# Designing a minibinder against rice Os08g0440100

Our target was the Os08g0440100 protein from Oryza.

Target sequence: MKVVRNLDLERYMGRWYEIACFPSRFQPRDGTNTRATYTLAGDGAVKVLNETWTDGRRGHIEGTAYRADPVSDEAKLKVKFYVPPFLPIFPVVGDYWVLHVDDAYSYALVGQPSLNYLWILCRQPHMDEEVYGQLVERAKEEGYDVSKLKKTAHPDPPPETEQSAGDRGVWWIKSLFGR

Starting binder: GEVNKEVDLDTLQTDEGIIKYFKPRLAVLKKMEGSSPEVKDFIKELKKIFKDNGIDELVEKLQ

A model of the two together, with the target as the first chain:
Amino acid sequence: MKVVRNLDLERYMGRWYEIACFPSRFQPRDGTNTRATYTLAGDGAVKVLNETWTDGRRGHIEGTAYRADPVSDEAKLKVKFYVPPFLPIFPVVGDYWVLHVDDAYSYALVGQPSLNYLWILCRQPHMDEEVYGQLVERAKEEGYDVSKLKKTAHPDPPPETEQSAGDRGVWWIKSLFGR
Amino acid sequence: GEVNKEVDLDTLQTDEGIIKYFKPRLAVLKKMEGSSPEVKDFIKELKKIFKDNGIDELVEKLQ
């Protein structure tokens, strides 16, 4: 599987909206306004904040991304979460492979070696249909079953969210069983 | 088992993988129940989730 080489992590930081993904147990089926925010830490690791909304409630999970091989020029990262983050007994790791990013770092195609996860990301909560089609064709060329892609709704404005004490990562565990 | 060992997200795609992941870790979590209100609240939330989804084996681990 081909990945981006020499990914500029500083340019990759910031907010990415999920345009589409494969449905999975790690994301609620009825999630809206799904987005990720990446912040570069002083040690070269990436702070990850993933957010989604279900029934007007914000779910979020925090983690750390890092290069799978620090001496490789390939855009192959690992993302590690603890759920909840205060208990180190629930460590989960996923592969995060940047398959494509445009020269302006405005849209990206992210997958992983098992072909079970695929994300189409954009700096805006919408994407030109021609660009979307190009990313879908690229995923198809890499062996993904693109018929599994589901577009993510981004109502504007996003639902207002009450601050939910202790709900850090619980929505994620619920989604494992919610299908 | 090694409860601190990282688990790949692909393992958690099946009910079998999920149960195998949670089962030993719930035993450890239950022993921590008296350590803080946050742990107690988290166990309460887990019980509800497992019960609502009919995963009685995991509910029993938190009793």

Every structure and outcome here was computed, with each verdict resting on a predicted interface and none on an experiment.

## The helix 3 tip and the N-terminal segment

In round 1, binder Asn53 to Glu was strongly favored by the calculation. Asn53, at the end of helix 3, had rested against target Phe177. Glutamate kept that contact and added a salt bridge to target Arg179, suggesting that a negative charge suited this neighborhood, although distant contacts shifted too. This design became the parent, the best so far and the base for further mutations.

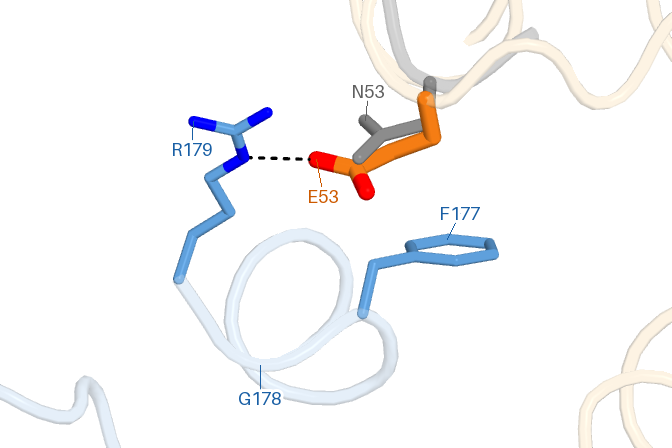
Binder Asn53 to Glu near target Phe177 and Arg179, with the old side chain gray, the new one orange and target residues blue. Here and below, any dashes link polar atoms that lie close in one sampled model; a bond that most other predictions lack is treated as absent in the text.

Round 2 combined binder Val7 to Ile with Asp10 to Val, and was expected to hurt badly. In the parent, Val7 formed backbone hydrogen bonds with target Pro91 and Val93, while Asp10 hydrogen-bonded to target Ser114. Valine cannot make that side-chain bond, but the variant could not be placed reliably, so the cause stayed uncertain.

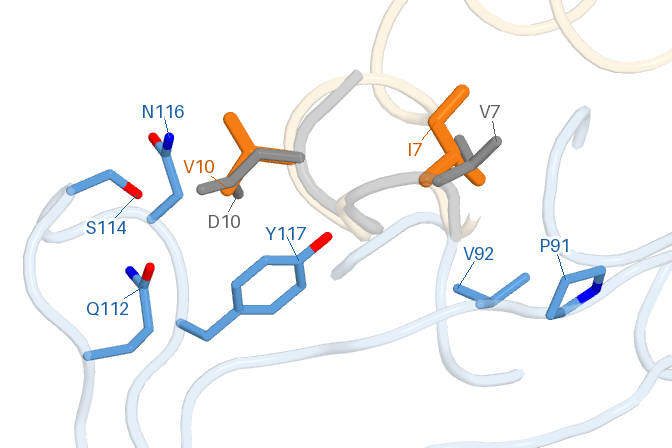
Binder Val7 to Ile and Asp10 to Val, with target Pro91, Val92, Ser114 and Asn116.

Round 3, binder Glu6 to Lys with Arg25 to Met, was heavily disfavored. Methionine preserved the arginine's contact with target Phe90. Lysine, in the N-terminal loop, lost the salt bridge to target Lys80, making the charge reversal the likelier culprit.

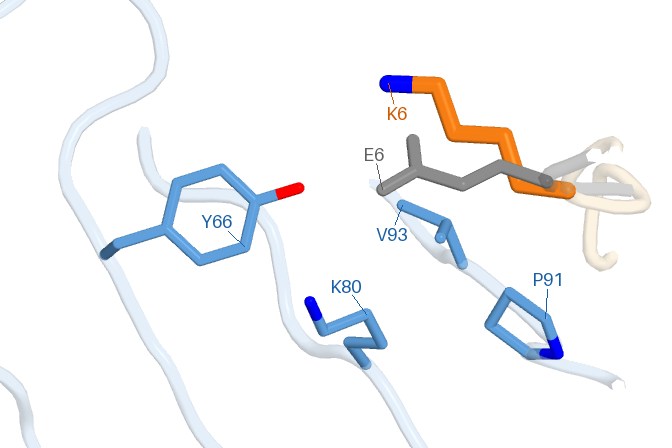
Binder Glu6 to Lys beside target Lys80, Pro91 and Val93.

Round 4 brought binder Leu9 to Pro and Thr14 to Arg, which the calculation strongly disfavored. Leu9, in helix 1, had nestled against target Phe26 and Val92 and shared a backbone hydrogen bond with target Val93, while Thr14 only grazed target Arg25. Proline lacks an amide hydrogen and may have disrupted that pairing, but no dependable arrangement emerged to inspect.

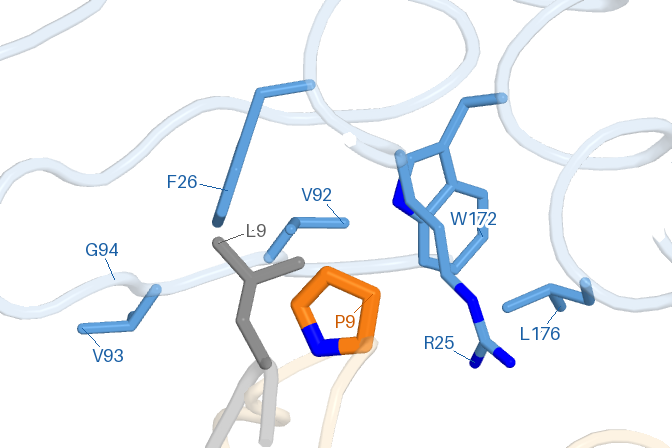
Binder Leu9 to Pro among target Phe26, Val92, Val93 and Gly94.

## Helix 2 and the nearby loops

In round 5, binder Ile18 to Leu and Tyr21 to Phe were together expected to help, and both entered the parent. Leu18 retained the contacts with target Arg25, Leu176 and Phe177. Phe21, also in helix 2, stayed against target Val92 and reached Val83 as well. A ring without a hydroxyl may have suited those valines better.

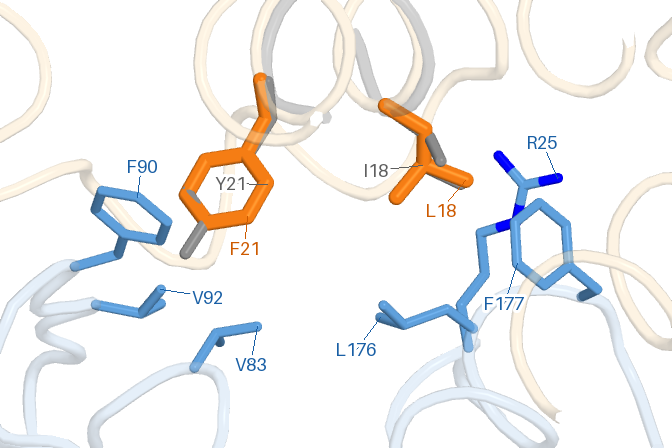
Binder Ile18 to Leu and Tyr21 to Phe, with target Val83, Val92, Leu176 and Phe177.

Round 6 paired binder Leu12 to Val with Asp15 to His and was sharply disfavored. The shorter valine still touched target Phe26 but no longer Val92, and histidine gave up the salt bridge to target Arg25. Either loss could have mattered.

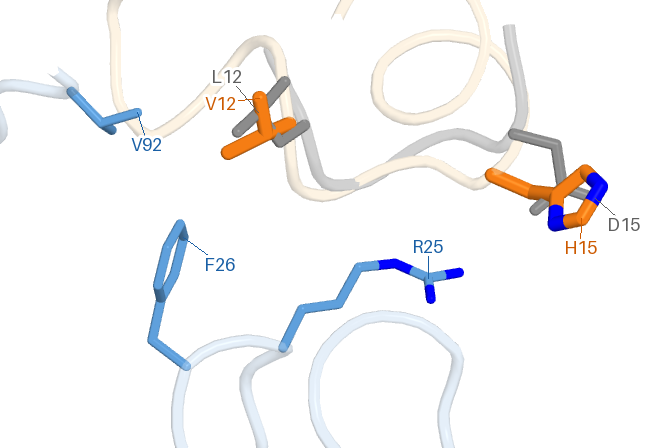
Binder Leu12 to Val and Asp15 to His near target Arg25, Phe26 and Val92.

Binder Phe21 to Tyr and Leu46 to Val, in round 7, were expected to hurt. Tyrosine kept both valine contacts and added a hydrogen bond to the backbone of target Phe90, while position 46 still met target Ile173. Perhaps burying the hydroxyl cost more than the bond returned, or the smaller Val46 filled its space less well.

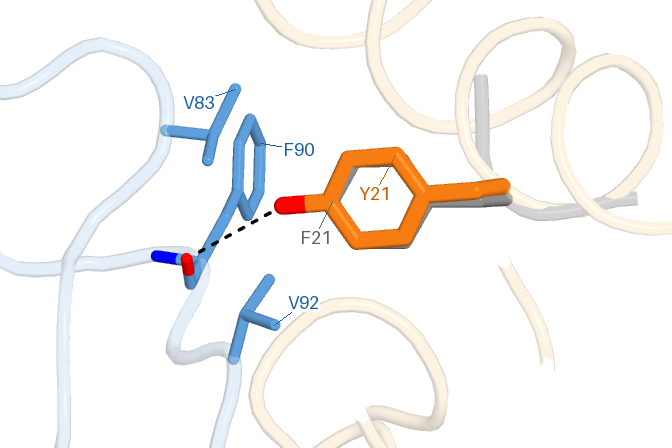
Binder Phe21 to Tyr with target Val83, Phe90 and Val92.

Round 8 tested binder Glu6 to Leu alone, and the calculation disfavored it. Leucine lay against target Lys80 but could not form a salt bridge, and it lost touch with target Val93. This strengthened the case for an acid here.

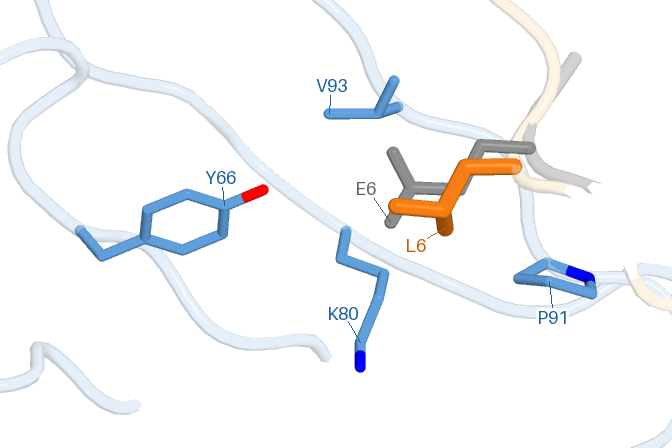
Binder Glu6 to Leu near target Lys80, Pro91 and Val93.

In round 9, binder Phe21 to Val was expected to hurt considerably. The side chain left target Val83 and Val92 for Phe90, and the binder's N-terminal contacts rearranged. Hydrophobicity alone was apparently insufficient without the reach of a ring.

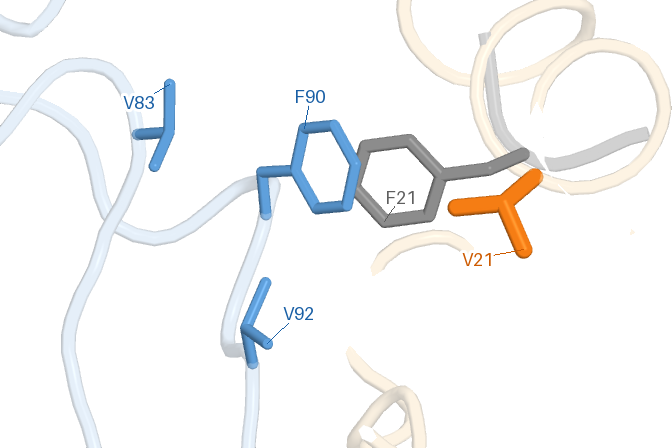
Binder Phe21 to Val beside target Val83, Phe90 and Val92.

Round 10, binder Thr14 to Trp, was strongly disfavored. This loop threonine had merely brushed target Arg25, yet with tryptophan the binder found no trustworthy placement. Possibly the turn into helix 2 needed a small residue, which would also fit the arginine result in round 4.

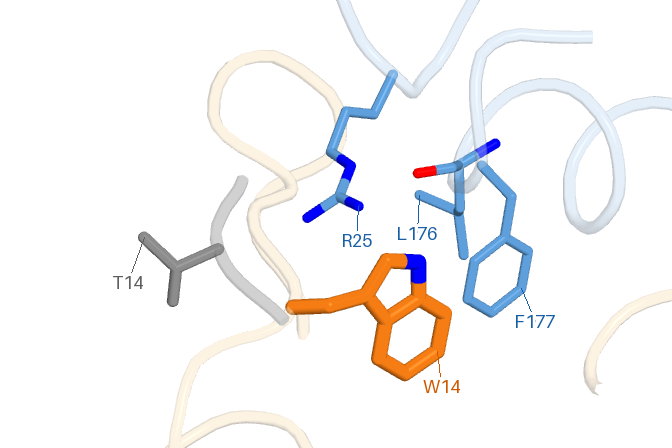
Binder Thr14 to Trp, laid onto the earlier design's pose, with target Arg25, Leu176 and Phe177.

## Around the target's Pro84 to Ile89 loop

Round 11 introduced binder Glu38 to Met and Leu46 to Ile, and the calculation was essentially indifferent. These helix 3 positions kept their respective target partners, Phe86 and Ile173, while binder Met32 lost contact with target Leu87. Neither mutation was kept.

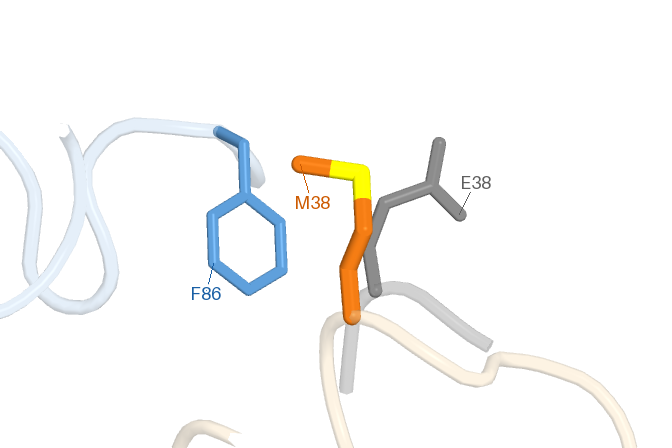
Binder Glu38 to Met beside target Phe86.

Binder Asn4 to Asp, in round 12, was expected to make little difference, and the parent stood. Asparagine's hydrogen bond to the backbone of target Ile89 gave way to glancing contacts with Ile89 and Pro91, so that bond seemed dispensable.

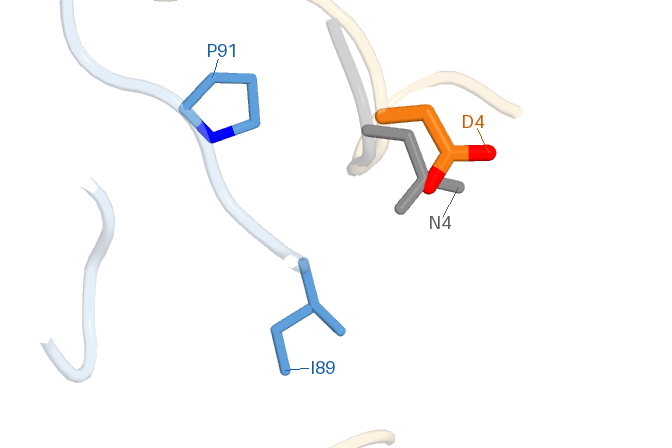
Binder Asn4 to Asp near target Ile89 and Pro91.

Round 13, binder Leu18 to Val with Val39 to Ile, came out about even and was not carried forward. Val18 lost target Arg25 but held Leu176 and Phe177, while Ile39 extended from target Phe86 to Leu87. The effects may have cancelled, or both may have been small.

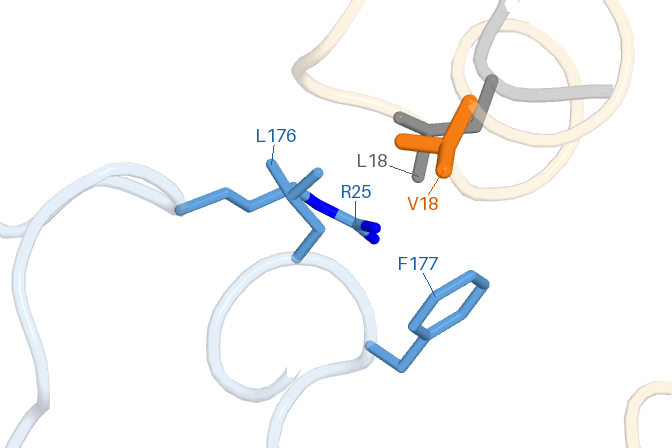
Binder Leu18 to Val with target Arg25, Leu176 and Phe177.

In round 14, the calculation favored binder Phe22 to Trp with Phe42 to Tyr, and the pair joined the parent. Trp22 presented a larger ring to the same target residues, Val83 and Ile173. Tyr42 kept target Pro84, Phe86 and Ile173, and exchanged Val83 for Gly169. The larger aromatics may have better filled the space between the target's loop and helix, though neither was tested alone. The gain came despite lost contacts, including binder Phe21 with target Val83 and the salt bridge from binder Glu53 to target Arg179.

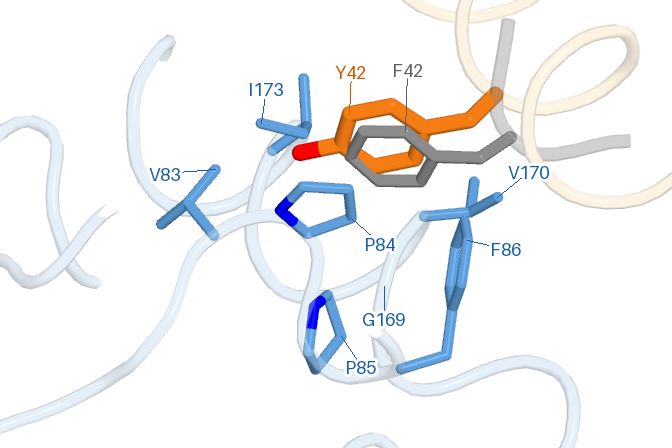
Binder Phe42 to Tyr among target Pro84, Phe86, Gly169 and Ile173.

## Along the target's Val93 strand and Tyr117 loop

Round 15 combined binder Leu9 to Met and Arg25 to Lys, and was expected to hurt. Methionine kept leucine's contacts and added packing and a backbone hydrogen bond with target Tyr117. Lysine stayed against target Phe90, and the bridge to target Arg179 returned. Binder Asp10 did lose its packing against target Tyr117, but the contacts offered no clear explanation.

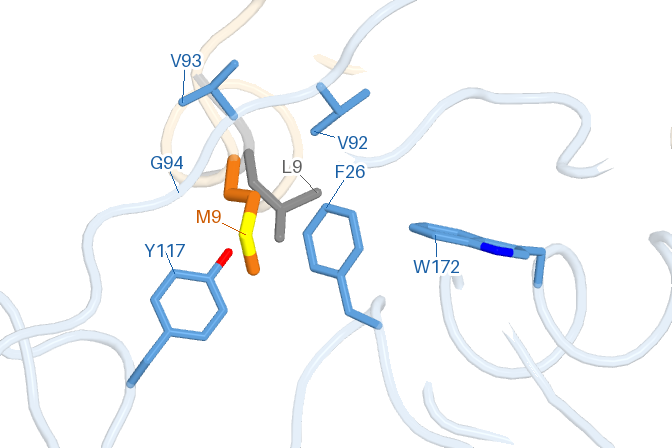
Binder Leu9 to Met with target Phe26, Val92, Val93 and Tyr117.

The calculation's verdict on round 16, binder Val7 to Glu, was unfavorable. The backbone hydrogen bonds to target Pro91 and Val93 survived, so the contacts did not account for it. Valine's preference for an extended backbone may have contributed, although the similarly branched isoleucine was part of a disfavored pair in round 2.

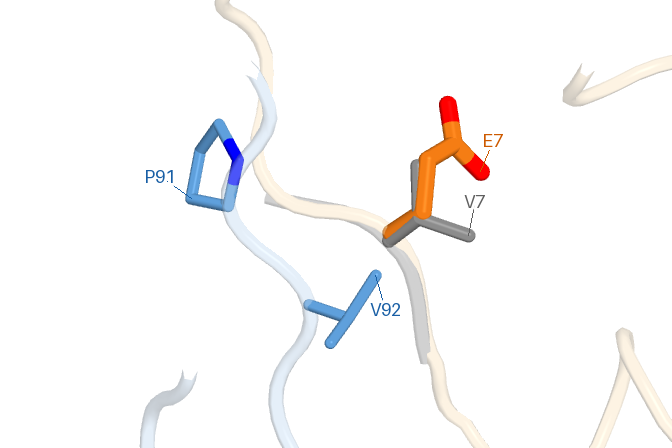
Binder Val7 to Glu alongside target Pro91 and Val92.

In round 17, binder Gln13 to Thr and Val39 to Glu were expected to hurt greatly. Gln13 had hydrogen-bonded to target Tyr117 and the backbone of target Arg25, whereas threonine only leaned against target Asn116 and Tyr117. Glu39 lost valine's contact with target Phe86 and found no stable replacement. Shortening a polar link and charging a hydrophobic position could both have been costly.

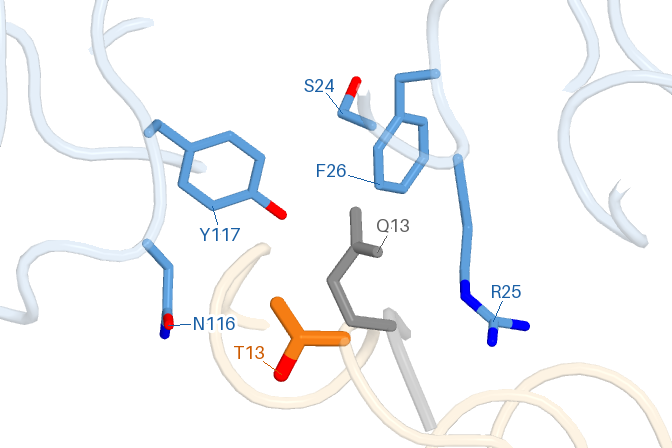
Binder Gln13 to Thr near target Arg25, Phe26, Asn116 and Tyr117.

Round 18, binder Glu6 to Met with Phe21 to Ile, was heavily disfavored. Methionine kept glutamate's neighbors but not the salt bridge to target Lys80, and Ile21 moved from target Val92 to Phe90. Both echoed the single mutations of rounds 8 and 9.

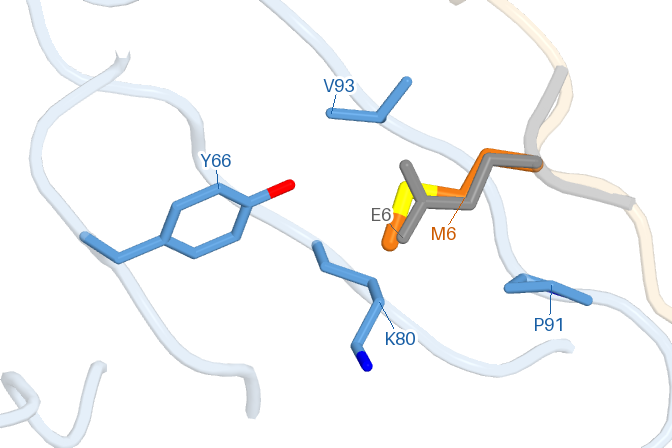
Binder Glu6 to Met with target Lys80, Pro91 and Val93.

## The interface as a whole

The best design was the parent from round 14, carrying Ile18 to Leu, Tyr21 to Phe, Phe22 to Trp, Phe42 to Tyr and Asn53 to Glu. It was strongly favored over the start, and its interface was predicted with confidence.

Final binder: GEVNKEVDLDTLQTDEGLIKFWKPRLAVLKKMEGSSPEVKDYIKELKKIFKDEGIDELVEKLQ

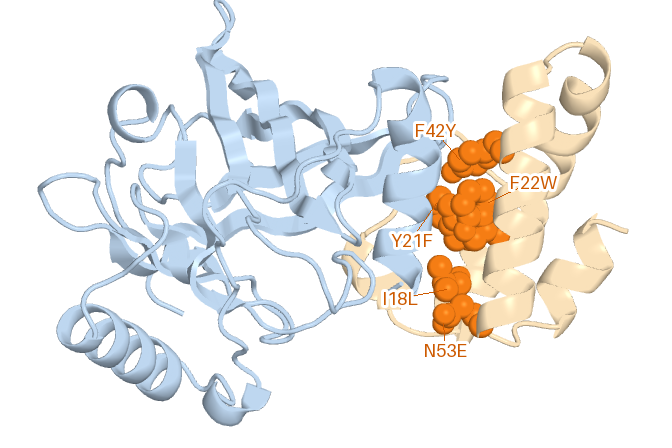
The whole final complex, with the target pale blue, the binder pale orange and side chains that differ from the start as orange spheres.

So what did this target want? The predictions favored a broad hydrophobic center, with aromatics at binder positions 21, 22 and 42 facing target Val92, Val83, Phe86 and Ile173. Binder Leu18, Leu46, Ile49 and Phe50 covered the target helix bearing Ile173 and Phe177. Alongside, binder Val7 and Leu9 paired their backbones with the target's Val93 strand, and binder Leu9 and Leu12 lay against target Phe26.

Around that center, the favored designs offered polar partners: binder Glu6 for target Lys80, binder Asp10 and Gln13 for the target's Tyr117 loop, and binder Asp15 for target Arg25. The clearest single gain was an acid at binder position 53, which paired first with target Arg179 and, in the final model, with target Arg25.

The predictions argued against removing the acid at binder position 6, charging position 7, placing a bulky residue at 14, or swapping the ring at 21 for a branched aliphatic side chain. Less directly, paired mutations cautioned against proline at 9, shorter side chains at 12 and 13, losing the acids at 10 and 15, and adding one at 39.